Q: How does a binder cover a surface where an exposed tryptophan and aliphatic side chains lie among histidines, amides and charged groups? That is the problem at this largely helical site on 6,7-dimethyl-8-ribityllumazine synthase from an Armatimonadota bacterium.

The target sequence: MSPKIEAVLNAEGFRLPIVASRWNEFVTNQLVEGAARALRMHGLQDPEVVWVPGTWEIPIVAHRLLEEGADGVVCVGCILQGATIHATQLSNAVAAALADLSLRMAKPITWGVLTCATQEEAIERAGMKMGNKGEEAALALVEVVCLRKGRTTHA

The starting minibinder, 75 residues long: SAREALKARLQVEDDEARATYAQFEDEADEIDARLKAATSKKKRAELEAELQDKLQQIEDILKIGIKVGIELFSA

Computed backbone of the complex, before any changes:
């Protein structure tokens, strides 16, 4: 059997800010809480949260945080398709910018931004029946950062 | 200085991208309003195609504006 490299999920000592869009602040607050809880449970005391006005600012602020020494960033927000007819285009453009930024900076950025048809659907994915997308994105960030920083086991 | 000149140029590009996005947003809203008011199947199909073209322009300008904004903050 080939050896496996697995992350040891320990975020202690890392700087992993949460960037949160104010759009649909009720849902985004739940995503932030989910992300913050996941980071705290894996050893990152007092997770840093940076609120931005809108979608234009998410990748710009994420870039600045990475330049300033963050080890990675988790982005959360909520875009309702009924609130703007270009919700998909907005999501695509921001996600593409974050993917490019992550590669150029060689640092992980994880995506916890909901794009949902309705407020009810968004609530269900922010800590209700469908889990919490912010929590999921933060856990993914911890795993990738640990892999990149060598907090691993060789099985 | 050269850094100040670069930052000033990037600020102009950022302002222009935001203005273009706002213009495309208004145009998309206008097309959508006409689509919602249309009753002809042919007219609705034409407006749907027109809306899709505008939505693509919106995605393109968003990508440009975000890229310029990142460069502006790096200057």
């Amino acid at each position: 059997m080939s050896p496996k490299i697995e992350a040891v999920l320990n975020a202690e000592g890392f700087r992993l800010p949460i960037v949160a869009s104010r759009w649909n602040e009720f849902v985004t607050n739940q995503l932030v809480e989910g992300a913050a809880r996941a980071l705290r449970m894996h050893g990152l005391q007092d997770p840093e949260v940076v609120w931005v006005p809108g979608t234009w600012e998410i990748p710009i602020v994420a870039h600045r945080l990475l330049e300033e020494g963050a080890d990675g960033v988790v982005c959360v927000g909520c875009i309702l398709q009924g609130a703007t007819i270009h919700a998909t285009q907005l999501s695509n453009a921001v996600a593409a910018a974050l993917a490019d930024l992550s590669l150029r900076m060689a640092k992980p950025i994880t995506w916890g931004v909901l794009t949902c048809a309705t407020q009810e659907e968004a609530i269900e994915r922010a800590g209700m029946k469908m889990g919490n997308k912010g929590e999921e994105a933060a856990l993914a960030l911890v795993e990738v950062v640990c892999l990149r920083k060598g907090r691993t086991t060789h099985a | 200085s050269a850094r100040e000149a670069l930052k000033a140029r990037l600020q102009v590009e950022d302002d222009e991208a935001r203005a273009t996005y706002a213009q495309f947003e208004d145009e998309a809203d206008e097309i959508d309003a006409r689509l919602k008011a249309a009753t002809s199947k042919k007219k609705r199909a034409e407006l749907e195609a027109e809306l899709q073209d505008k939505l693509q322009q919106i995605e393109d300008i968003l990508k440009i504006g975000i890229k310029v904004g990142i460069e502006l903050f790096s200057a």

A: It needs to bury nonpolar surface without stranding polar groups. The structures and binding changes here are all computed, and none is confirmed by measurement. Each design mutates the parent sequence, meaning the best so far.

Q: Does Y21N give better predicted affinity than the starting sequence?

A: No, predicted affinity is poorer. Y21, on the binder's first helix, rests against target W56 and H86 and hydrogen-bonds to H86. Asparagine keeps only W56. Binder L51 picks up target I85, apparently without making up the loss.

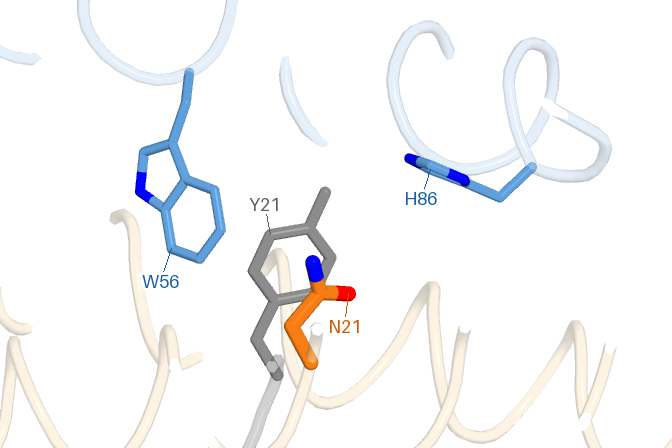
Y21N, with the old side chain gray, the new one orange, and target W56 and H86 blue. Each close-up shows one of several predicted models, with close polar atoms joined by dashes; the text counts only contacts that most of the models share.

Q: Is L6R expected to be tolerated without loss of affinity?

A: Yes, with modelled affinity about unchanged. Neither leucine nor arginine at this first-helix position holds a contact with the target. The parent sequence stays.

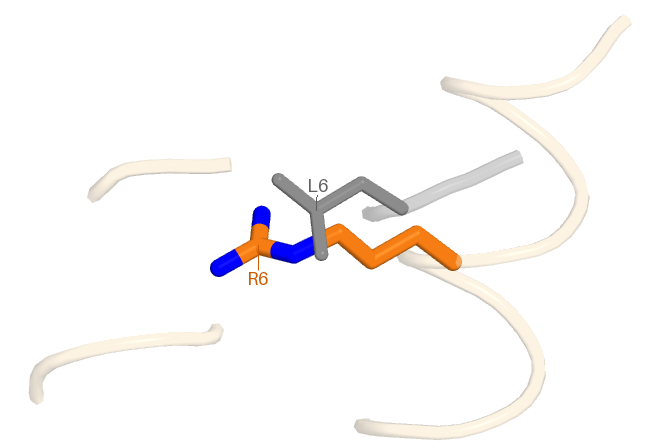
L6R, with no target residue near enough to draw.

Q: Does I70R improve or worsen computed binding?

A: The prediction worsens. I70, on the second helix, lies against target P59, I60 and H63. Arginine keeps P59 and I60, reaches L101, hydrogen-bonds to H63 and forms a salt bridge with D100, but also approaches the target's positive R104. Repulsion and the cost of partly burying a charge may outweigh the gains.

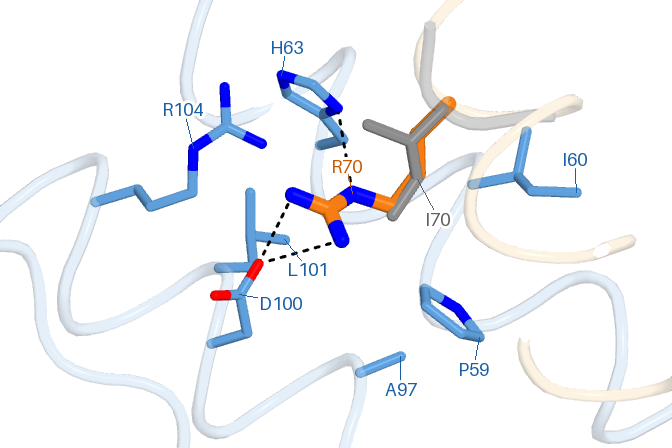
I70R beside target P59, I60, H63, D100, L101 and R104.

Q: Suppose L62K is present. Is the binder predicted to be poorer?

A: Yes, far poorer in the model. L62, on the second helix, nestles against target W56, L90 and A93. With lysine, no reliable bound arrangement emerges, plausibly because this nonpolar patch cannot compensate a buried charge.

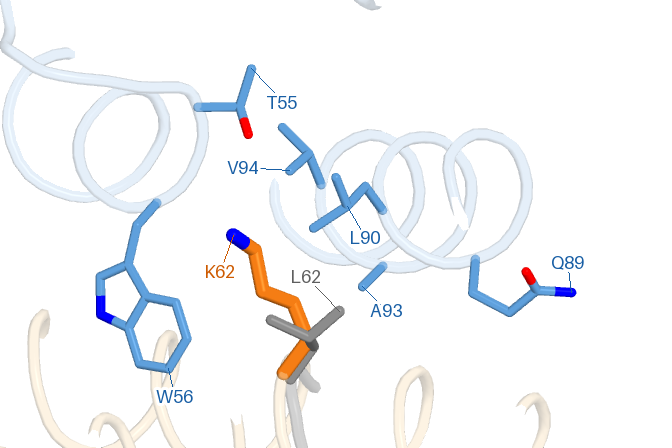
L62K among target T55, W56, Q89, L90, A93 and V94.

Q: Tell me whether L62F affects binding.

A: It seems to: predicted binding weakens. Phenylalanine retains leucine's partners and adds target H86 and Q89. The larger, rigid ring may fit awkwardly despite touching more of the surface.

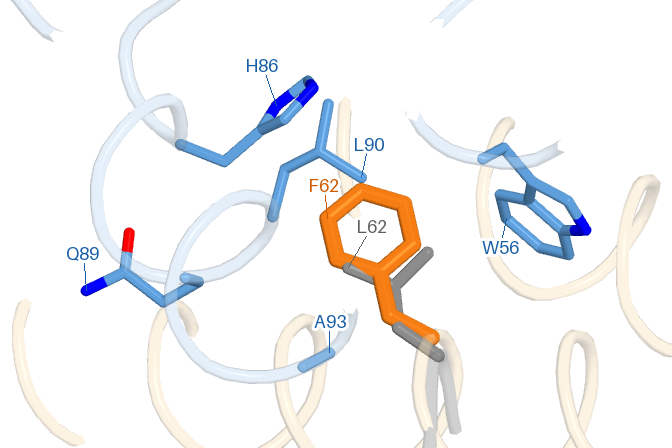
L62F with target W56, H86, Q89, L90 and A93.

Q: Would passing over L62I mean missing a better predicted binder?

A: Yes, it is predicted to bind better, and it joins the parent sequence. Isoleucine meets the same target W56, L90 and A93, while binder I66 loses touch with A93. The contacts don't explain the gain, though branching nearer the backbone may suit the space.

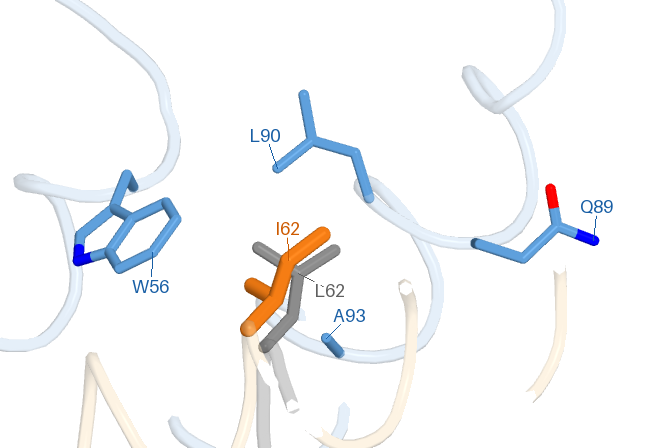
L62I with target W56, Q89, L90 and A93.

Q: Does G69Y raise predicted affinity over this new parent sequence?

A: No, computed affinity falls sharply. G69, on the second helix, only grazes target I60. Tyrosine presses against it and binder L51 gains target I85, but the salt bridge from binder R18 to target E57 disappears. The added bulk may shift how the binder sits.

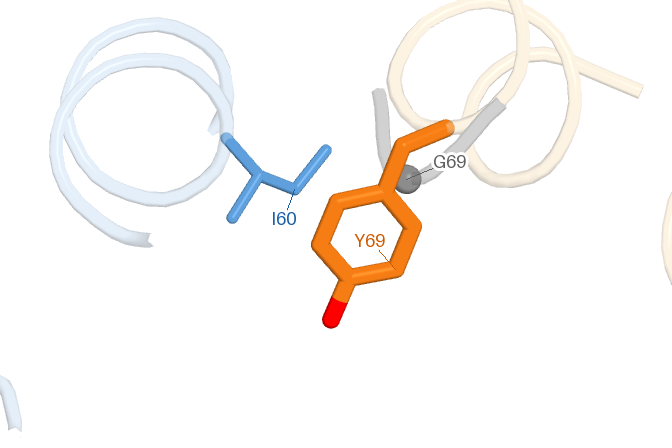
G69Y next to target I60.

Q: Is F24W tolerated?

A: Yes, predicted affinity is about the same, so it isn't carried forward. Neither ring at this first-helix position consistently engages the target.

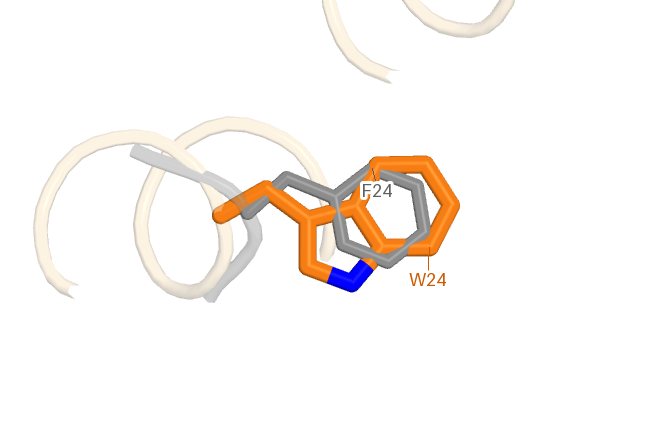
F24W, with no target residue close enough to show.

Q: Can you tell me whether E59I helps or hurts?

A: It greatly worsens predicted binding. E59, on the second helix, lies against target Q89 and N92, and the isoleucine design has no dependable placement. Those amides probably favor a polar neighbor.

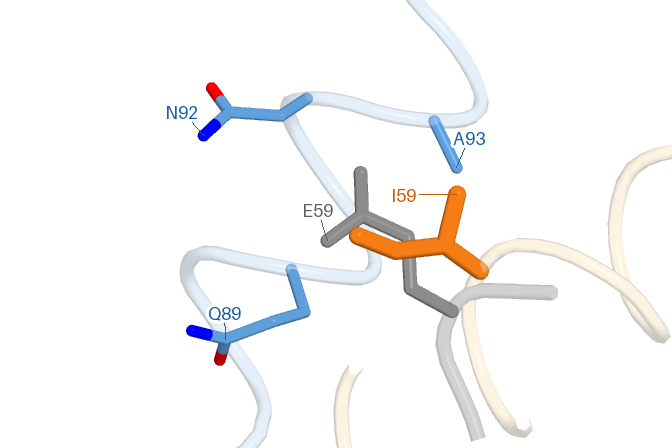
E59I near target Q89, N92 and A93.

Q: Suppose the binder carries I66V. Does it fare worse?

A: Yes, its expected binding is much poorer. I66, on the second helix, spans target W56, P59, V94 and A97. Valine, one carbon smaller, loses V94 and A97, probably leaving hydrophobic space unfilled.

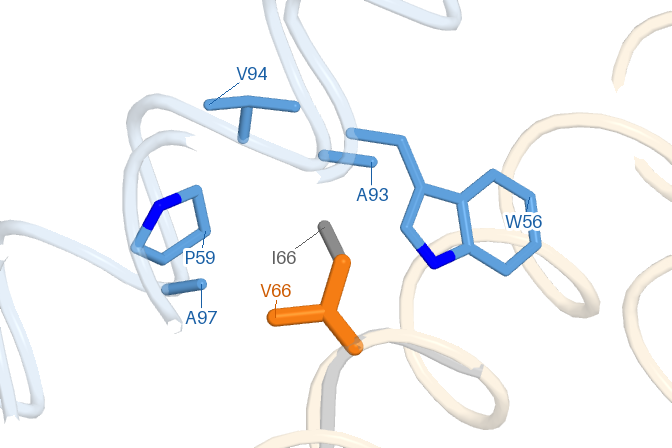
I66V with target W56, P59, A93, V94 and A97.

Q: Does L55A affect binding?

A: It appears to: modelled binding weakens greatly. L55, on the second helix, covers target I85, H86 and Q89, and alanine misses H86. Binder Y21 also loses H86, and binder D32 loses I85. New contacts from binder E25, L51 and I58, including E25's hydrogen bond to H86, apparently cannot offset the disruption around this target loop.

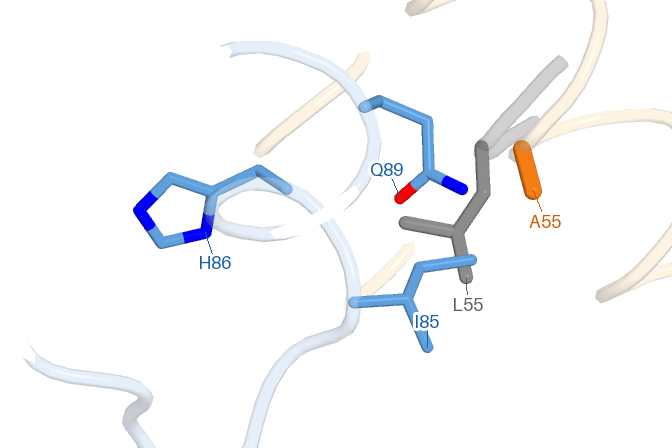
L55A beside target I85, H86 and Q89.

Q: Would leaving out E25Y mean missing an improvement?

A: No, predicted binding declines steeply. E25, on the first helix, touches target H86. With tyrosine the bound position is uncertain, so crowding of the loop by the ring is only a possibility.

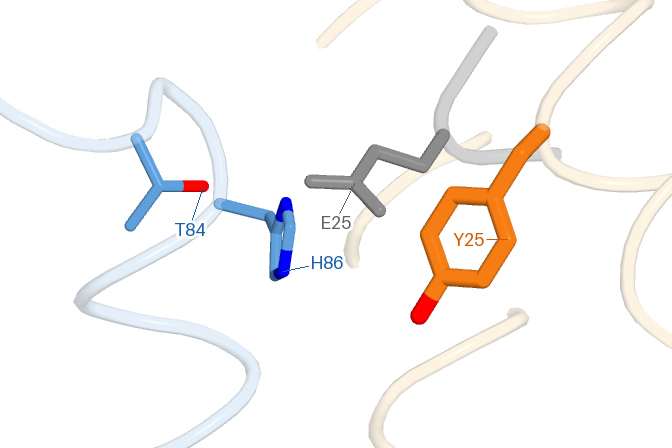
E25Y laid onto the parent sequence's pose, with target T84 and H86.

Q: Does K63F give better computed affinity than the parent sequence?

A: No, it is predicted to be about equal, and lysine stays. This second-helix position trades target A93 for A96 and A97, perhaps an even exchange of small nonpolar surfaces.

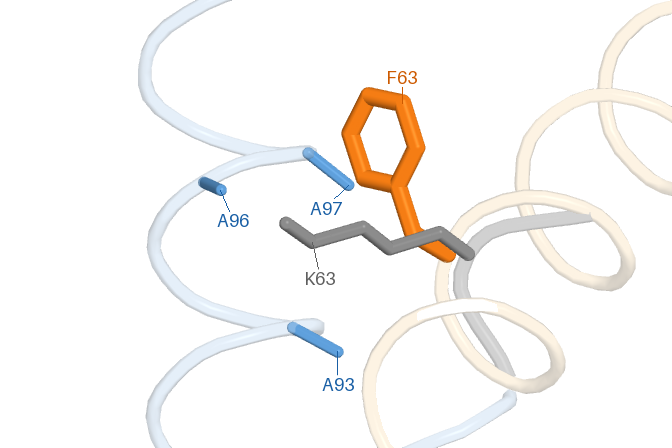
K63F near target A93, A96 and A97.

Q: Can the binder take E59H without a loss?

A: No, it loses predicted affinity. Histidine keeps target Q89 but swaps N92 for A93. Binder K63 also loses target A93, and binder I66 loses target W56. Although polar, the ring seems an imperfect substitute for flexible glutamate.

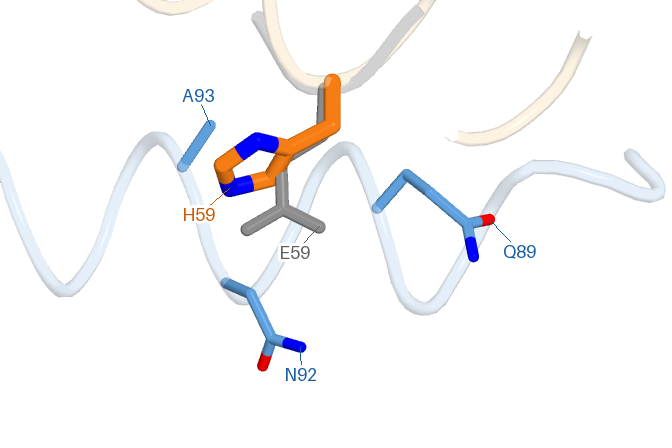
E59H with target Q89, N92 and A93.

Q: Does E59D improve or worsen the outlook?

A: It makes computed binding far worse, and the complex cannot be modelled with confidence. Aspartate keeps the charge on a shorter chain, suggesting that reach toward target Q89 and N92 matters.

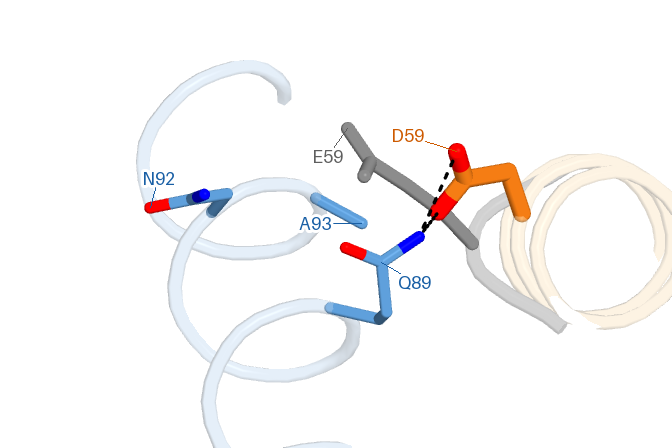
E59D beside target Q89, N92 and A93.

Q: Suppose Y21N is added to the parent sequence carrying L62I. Is the result poorer?

A: No, predicted binding is better, and the mutation is kept. Asparagine again holds target W56 and gives up H86, but now binder I58 gains target Q89. The same mutation hurt the prediction alongside L62, so positions 21 and 62 appear coupled, perhaps through their shared partner W56.

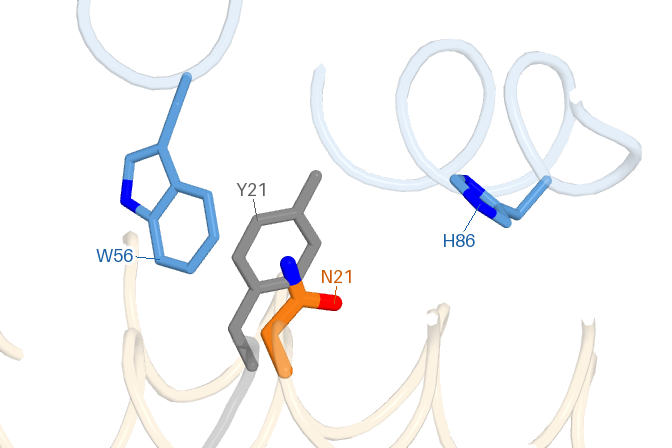
Y21N with target W56 and H86.

Q: Tell me whether E59L has an effect on that parent sequence.

A: It seems to: predicted binding drops heavily. Here E59 touches target Q89, N92 and A93 and hydrogen-bonds to N92. Leucine keeps those neighbors, and binder I66 regains A93, but the hydrogen bond is gone, which is the likely cost.

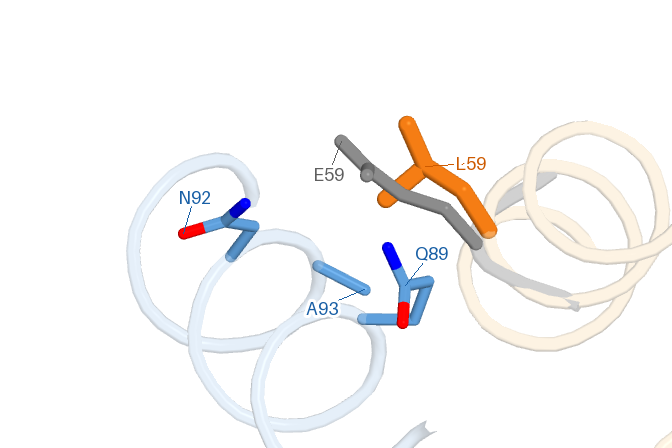
E59L near target Q89, N92 and A93.

Q: Would skipping L6R in this background mean missing a gain?

A: No, it is expected to bind about the same. Neither side chain makes a lasting target contact, and leucine remains.

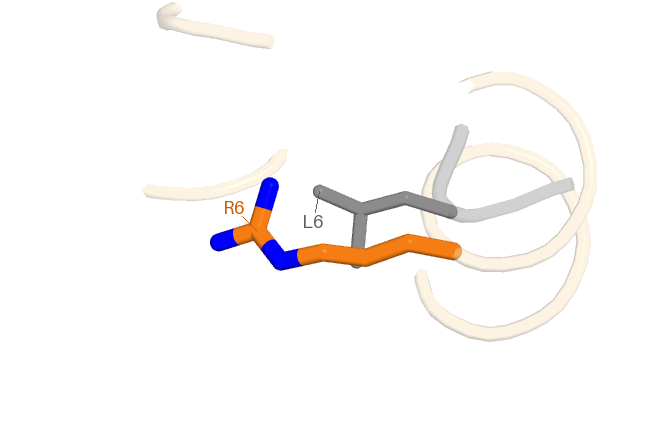
L6R, with no target residue within drawing range.

Q: Which design comes out best overall?

A: Y21N/L62I, which is predicted to bind far better than the start and has a confidently modelled interface.

Its sequence: SAREALKARLQVEDDEARATNAQFEDEADEIDARLKAATSKKKRAELEAELQDKLQQIEDIIKIGIKVGIELFSA

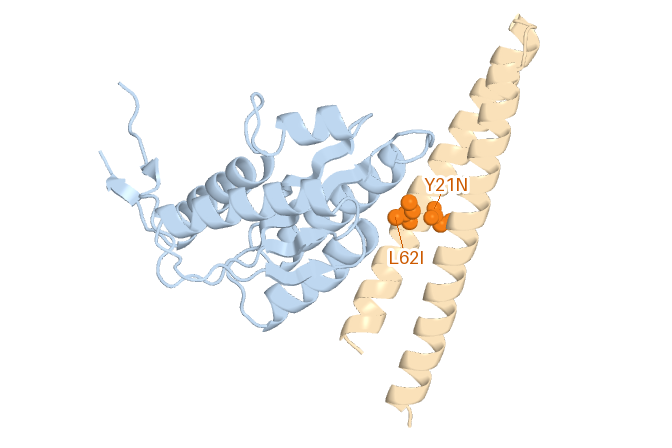
The whole final complex, with the target pale blue, the binder pale orange and the Y21N/L62I side chains as orange spheres.

Q: What does this target want from a binder?

A: The predictions favor closely fitted aliphatic side chains along the binder's second helix: L55 against target I85, H86 and Q89; I62 against W56, L90 and A93; I66 reaching V94 and A97; and I70 against P59, I60 and H63. Binder position 59 does best with glutamate, apparently for its polar tip and its reach toward target N92.

On the binder's first helix, the favored design keeps R18 paired with target E57 and E25 beside target H86. Asparagine at 21 is preferred with I62, and tyrosine with L62. The mutations at binder positions 6, 24 and 63 make little predicted difference.

The predictions disfavor shrinking binder positions 55 or 66, putting positive charge at 62 or 70, placing large rings at 25, 62 or 69, and making 59 shorter or nonpolar.